Client: The target is a TlpA disulfide reductase family protein from Brevibacterium: MKLAGQTTSGDSFDLHDWHGSPVVLNLWYAACPPCREEAPDLQKSYESFREERVRFLGINVRDQAAASDAFTRHFGITYPSMLDNEGRAVSALSGLLPPQAVPSTVVLDSNGRPAARVVGIVDRSTLDGLITDVLDEETR

The starting minibinder is: MKIKTLTKELKDGTIVTASVYEGESPSGKIYLSLVFRPSKPSPLFRKIKIPPLPNAKTFEEAEEIAKKVLEELAKQ

Structure prediction before any mutation:
């Protein structure tokens, strides 16, 4: 999987630099009701793996920076997001996260390969289990 | 909570498991979600074509979407 760009805070990122860590990608936008329902669980899952070097990236598919930042501030989201209203990230993900499947979550293994895809709301128990499974496979 | 699991073998021998969930959100709303997971890394898992159907409103509709996604993965 190849994806690089800037977060809404202005930081540069490249998924290639995140090899060695599982990556959680989450497609969302601010006015999406099910995105709001899952946001607390996504943040709790992120916090649960703080010591395990698991990366999270939100991919906002519709908003400008102001709405994206208001959402993440409101829900206390501390992992980075990128804006993708021009479709570069969706294009790079080529069928893993189609724009109409919001919210969607992809878990990449530490080599950037898709290990799971979730369409719709993901809860903490499901996401924690997926991440744990990927981490366990990589310590074998 | 309702959970159903479906499986399909891809052309490269990878087995994809689709789990269909019906659960309740913290606000009390019923939600549907689909989880797809390959038995091993596979380039065929990366190219998923989802049918242009309305979002599933029932567990049975979510099962049908999951079946269609598995069929599309297997056709690659």
């Amino acid at each position: 999987m190849k994806l690089a760009g800037q977060t809404t805070s202005g930081d540069s990122f490249d998924l290639h630099d995140w090899h060695g860590s599982p990556v959680v990608l989450n497609l969302w936008y601010a006015a999406c009701p099910p995105c709001r329902e899952e946001a607390p669980d996504l943040q709790k899952s992120y916090e649960s793996f703080r010591e395990e070097r698991v990366r999270f990236l939100g991919i906002n598919v519709r908003d400008q920076a102001a709405a994206s930042d208001a959402f993440t501030r409101h829900f206390g989201i501390t992992y980075p997001s990128m804006l993708d209203n021009e479709g570069r990230a969706v294009s790079a993900l080529s069928g893993l996260l189609p724009p109409q499947a919001v919210p969607s979550t992809v878990v990449l293994d530490s080599n950037g390969r898709p290990a799971a895809r979730v369409v719709g709301i993901v809860d903490r128990s499901t996401l924690d289990g997926l991440i744990t499974d990927v981490l366990d496979e990589e310590t074998r | 909570m309702k959970i159903k699991t479906l499986t399909k073998e891809l052309k490269d021998g990878t087995i994809v498991t689709a789990s269909v969930y019906e659960g309740e959100s913290p606000s009390g709303k019923i939600y549907l979600s689909l989880v797809f997971r390959p038995s091993k890394p596979s380039p065929l898992f990366r190219k998923i074509k989802i049918p242009p159907l309305p979002n599933a409103k029932t567990f049975e509709e979510a099962e049908e979407i999951a079946k269609k996604v598995l069929e599309e993965l297997a056709k690659q």

Consultant: All structures and outcomes here are computed predictions, not measurements.

Client: Does Y21A+P41K improve binding?

Consultant: No, it is a large predicted regression. Binder Y21 grazes target T126 and P41 rests against target R113; neither replacement keeps its contact. The pose shifts, and binder R37 loses its salt bridge to target E137 and hydrogen bond to the target's A115 backbone.

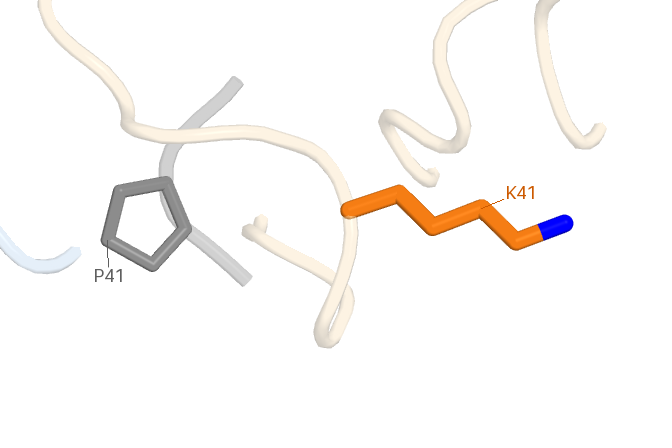
P41K, with the old binder overlaid on the new pose and no target residue near enough to draw; close-ups show old side chains gray, new ones orange and target residues blue. These views use one predicted model apiece and draw its polar contacts as dashes; only those that persist from model to model count as bonds in the text.

Client: Does Y31G+P41Y strengthen the hold?

Consultant: No, predicted binding gets much weaker. Glycine gives up Y31's packing against target I121 and hydrogen bond to target D123, while Y41 loses target R113. Again the binder shifts and R37 loses both links.

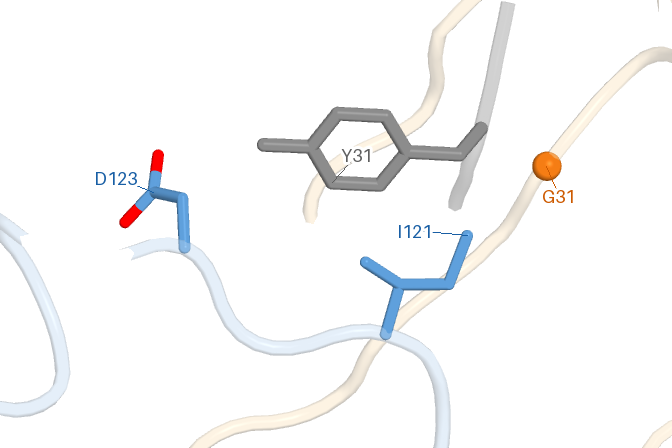
Y31G with target I121 and D123.

Client: Is S25D+K29Q+I50L worth pursuing?

Consultant: No, it is predicted to bind far worse. Binder positions 25 and 27 lose hydrogen bonds to target E37, and 29 its faint contact there. L50 keeps target R117 and adds G95, L97 and P98, but extra contacts apparently cannot compensate.

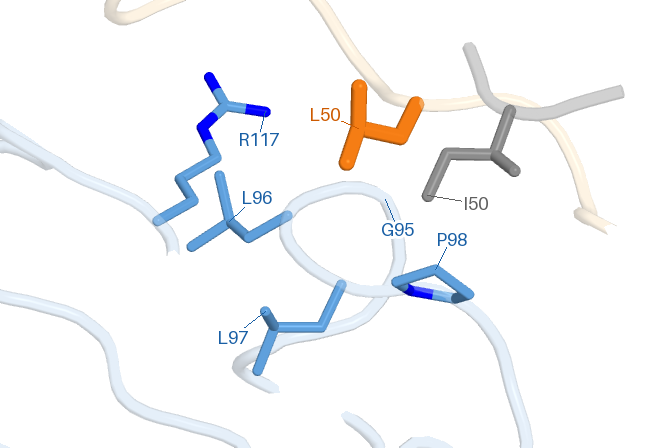
I50L near target G95, P98 and R117, with the old binder overlaid on the new pose.

Client: How would affinity compare with P26N+R37W?

Consultant: Predicted affinity is far lower. N26 loses proline's light touch on target E37. W37 lies against target A116 and L130, giving up arginine's links to A115 and E137. Hydrophobic bulk seems a poor substitute for that charge pairing.

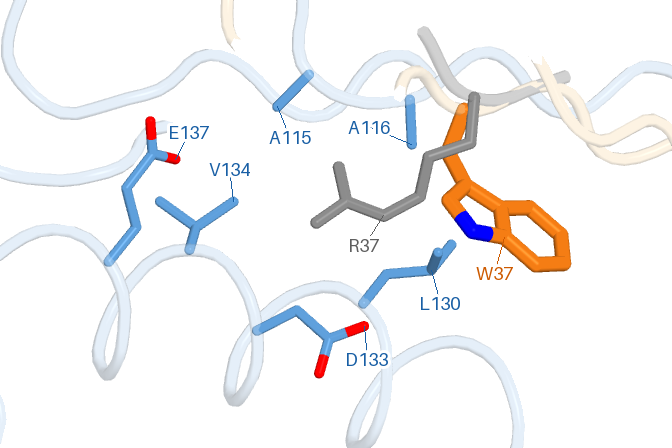
R37W with target A115, A116, L130 and E137.

Client: Does V35L+P54N hold on more tightly?

Consultant: Seemingly yes, in the prediction, so it becomes the baseline. L35 meets the same hydrophobic target residues as valine, V118 and L130, perhaps fitting more snugly. Position 54 stays off the target, and binder Y21 gains a hydrogen bond to the target's I121 backbone. Neither mutation can be credited alone.

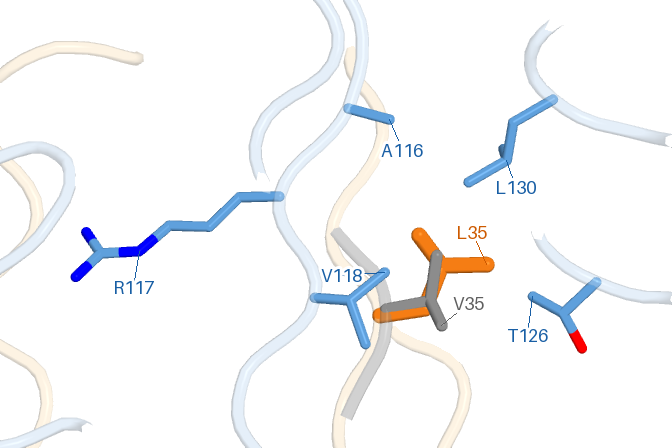
V35L with target V118, T126 and L130.

Client: Is S25R+L35F+P38Q an upgrade?

Consultant: No, it is a steep predicted downgrade. R25 gains a salt bridge to target D41, and Q38 hydrogen-bonds to the target backbone at P114 and A115. But F35 trades target L130 for T126, and binder R37 loses both links, suggesting the ring fits poorly.

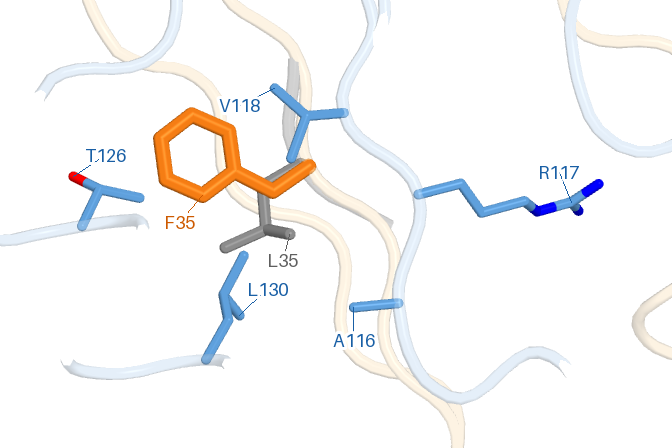
L35F with target V118, T126 and L130.

Client: Does S33G+I48A improve binding?

Consultant: No, the prediction is a large regression. Glycine loses S33's contact with target G120 and hydrogen bond to the I121 backbone, and may loosen the binder's strand. Position 48 switches its backbone hydrogen bond from target G95 to R117.

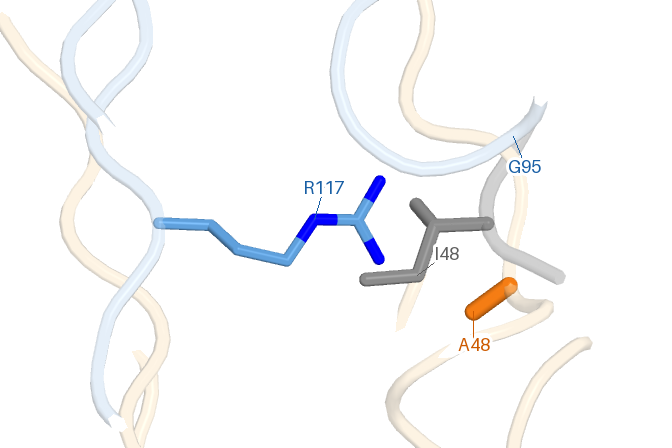
I48A with target G95 and R117.

Client: Does Y21F+P26K+R46N strengthen the hold?

Consultant: Yes, it strengthens predicted binding and becomes the baseline. F21 drops tyrosine's hydrogen bond to target I121 and just brushes T126, while N46 keeps the contact with target P114. K26 gains a backbone hydrogen bond with target E37, a possible source of the improvement.

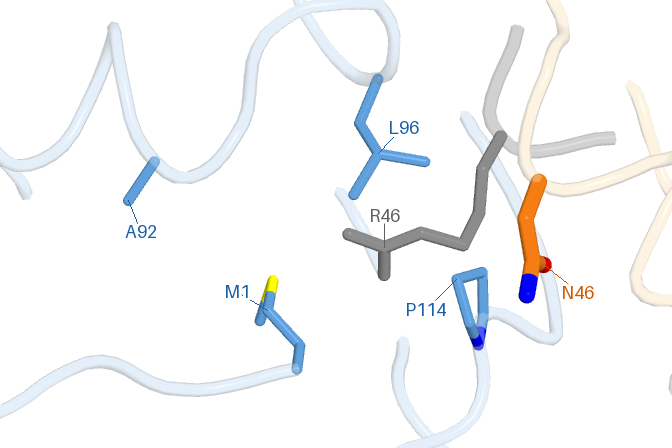
R46N with target L96 and P114.

Client: Is K26Y+P41D worth pursuing?

Consultant: No, it is predicted to bind worse. D41 adds a salt bridge to target R113, but Y26 loses the bond to target E37, and binder F45 leaves target P114. Those losses may outweigh the new charge pair.

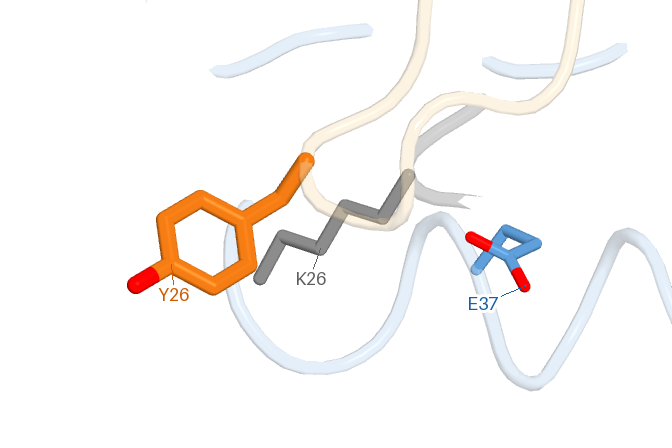
K26Y with target E37.

Client: How would affinity compare with S25K+L34Q+P51K?

Consultant: Predicted affinity is far lower, and the pose is too uncertain to interpret. In the baseline, S25 touches target E37, L34 pairs backbones with target V119, and P51 skims target P98 and V119.

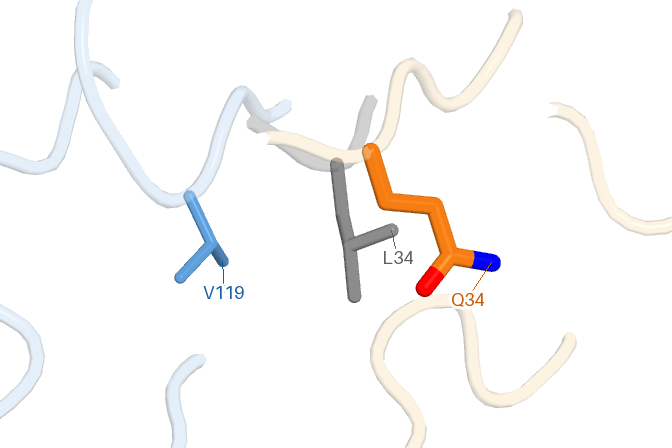
L34Q with target V119.

Client: Does S25D+L73G hold on more tightly?

Consultant: Seemingly yes, as modelled, making it the baseline. The contacts do not explain why: D25 still touches target E37, now with like charges close together, and position 73 is off the interface. Binder F45 gains a backbone hydrogen bond with target R117, but several packing contacts disappear.

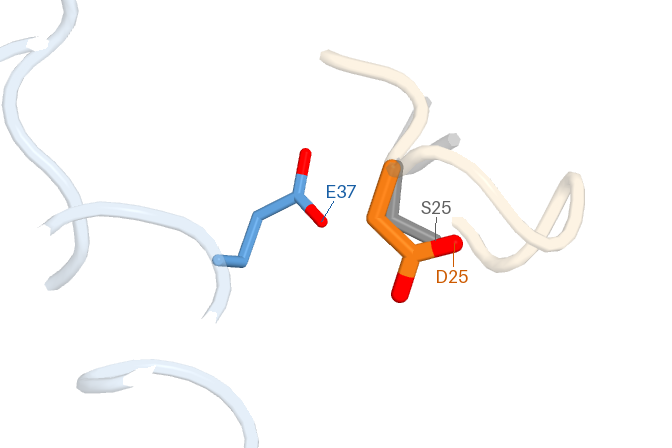
S25D with target E37.

Client: Is D25T+L35V an upgrade?

Consultant: No, it is a predicted sideways move, so the baseline stays. T25 replaces the like-charge pairing with a hydrogen bond to target E37, though binder K26 loses its own. V35 keeps target V118 and L130, so either aliphatic side chain seems workable.

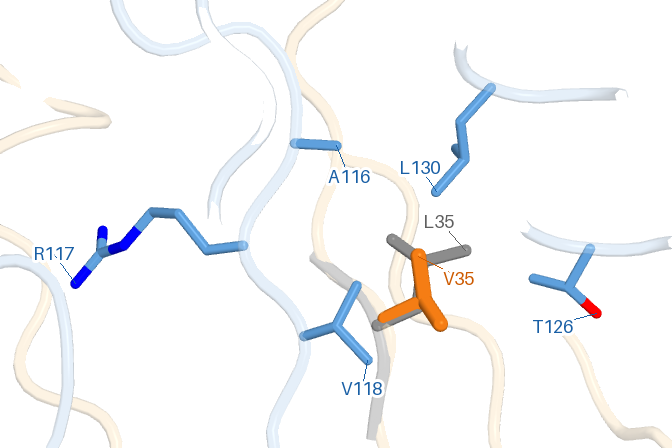
L35V with target V118 and L130.

Client: Does L35F+R37H improve binding?

Consultant: No, it is a large predicted regression. F35 again leaves target L130 for T126. H37, shorter than arginine and mostly uncharged, only grazes target A115 and A116, losing the hydrogen bond and the E137 salt bridge.

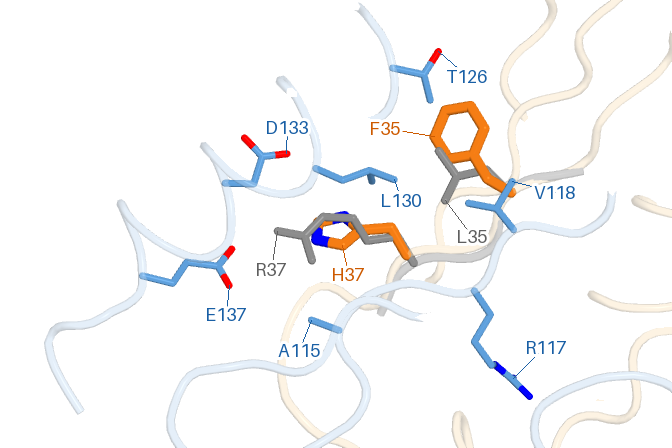
L35F+R37H with target A115, V118, T126, L130 and E137.

Client: Does L34K+L35M+P38V strengthen the hold?

Consultant: No, predicted binding gets much weaker. K34 keeps the backbone pairing with target V119, M35 keeps target V118 and L130, and V38 adds pairing with target A115. Yet neighbouring binder R37 loses both links, which may be the cost.

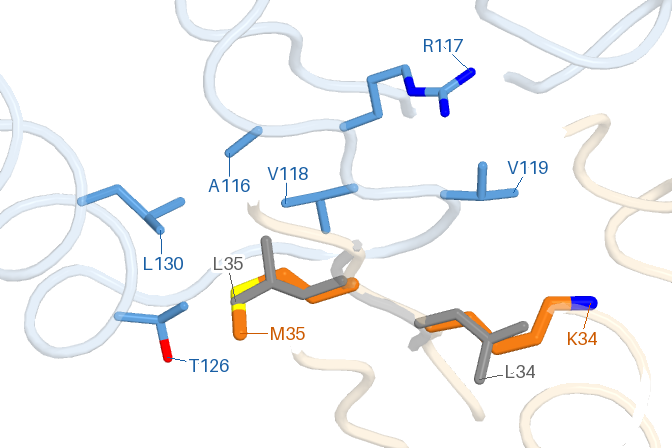
L34K+L35M with target V118, V119 and L130.

Client: Is L34M+L53Q worth pursuing?

Consultant: No, it is predicted to bind far worse. M34 retains the backbone pairing with target V119, but polar Q53 hardly reaches that valine, which L53 covers. Lost hydrophobic packing is a plausible cause, though M34 could contribute.

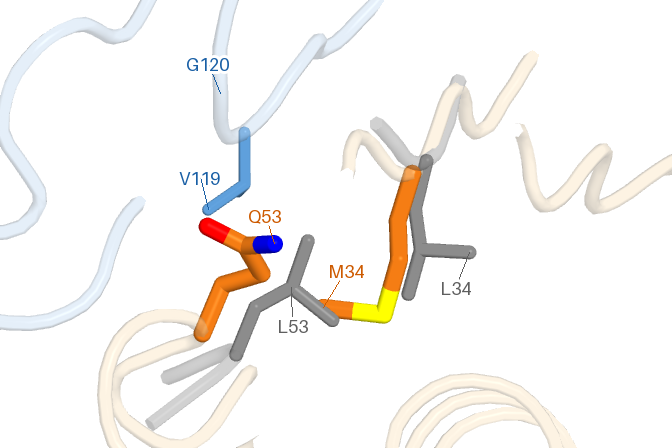
L34M+L53Q with target V119 and G120.

Client: How would affinity compare with F45V+I50T?

Consultant: Predicted affinity is far lower. V45 keeps the backbone bond with target R117 but loses the ring's packing there. T50 trades packing against target P98 and R117 for V119 contact and hydrogen bonds to L96 and R117. Binder R37 also abandons target A115 and E137 for D133.

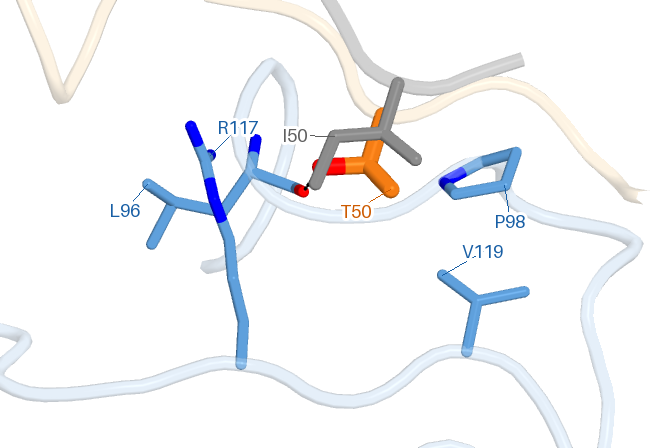
I50T with target L96, P98, R117 and V119.

Client: Does T5S+F45W+G73L hold on more tightly?

Consultant: Seemingly not; its predicted grip loosens sharply. W45 keeps target R117, adding contact with A116 and a hydrogen bond to the P114 backbone. Positions 5 and 73 stay off the target, so the contacts leave this drop unexplained.

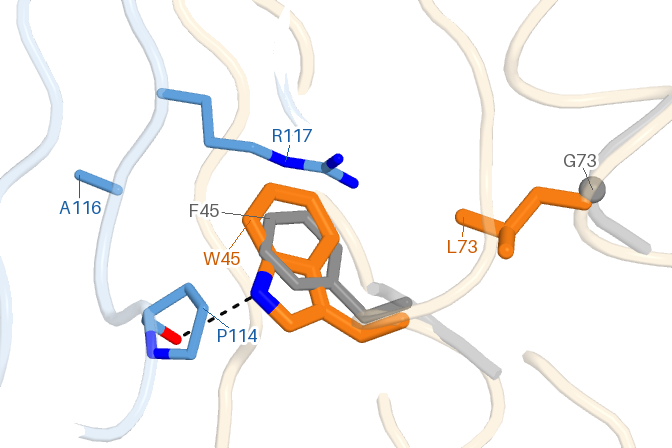
F45W+G73L with target P114, A116 and R117.

Client: Which design is best overall?

Consultant: The baseline carrying Y21F+S25D+P26K+V35L+R46N+P54N+L73G, with a confidently modelled interface and far better predicted binding than the start: MKIKTLTKELKDGTIVTASVFEGEDKSGKIYLSLLFRPSKPSPLFNKIKIPPLNNAKTFEEAEEIAKKVLEEGAKQ

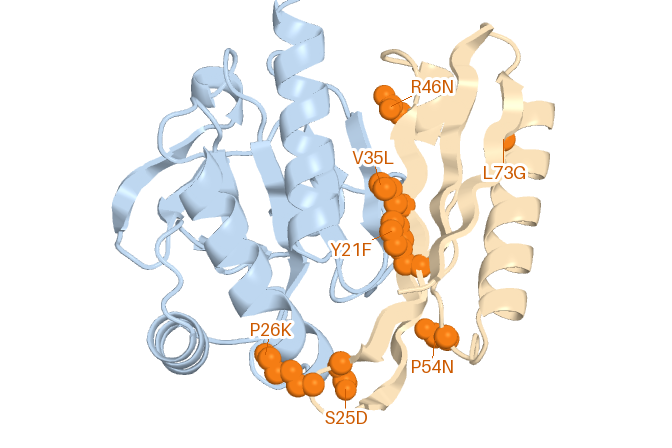
The final complex, with the target pale blue, the binder pale orange and side chains differing from the start as orange spheres.

Client: What does this target want from a binder?

Consultant: The predictions favor a binder strand running alongside target A115 to I121, with L34 and F36 pairing backbones with target V119 and R117. Along it, they favor Y31 against target I121, S33 bonding to that residue's backbone, leucine or valine at 35 against target V118 and L130, and arginine at 37 reaching target A115 and E137.

Around that strand, they favor hydrophobic binder residues: P38 at target A115, P41 at R113, F45 at R117, I50 at P98 and R117, and L53 at V119. Near target E37, binder K26 is favored, and 25 accepts serine, aspartate or threonine.

They disfavor displacing binder R37, an aromatic ring at 35, glycine at 31 or 33, replacing L34, and polar residues at 50 or 53. Since every variant combines mutations, these preferences are inferences, and added contacts alone do not ensure better predicted binding.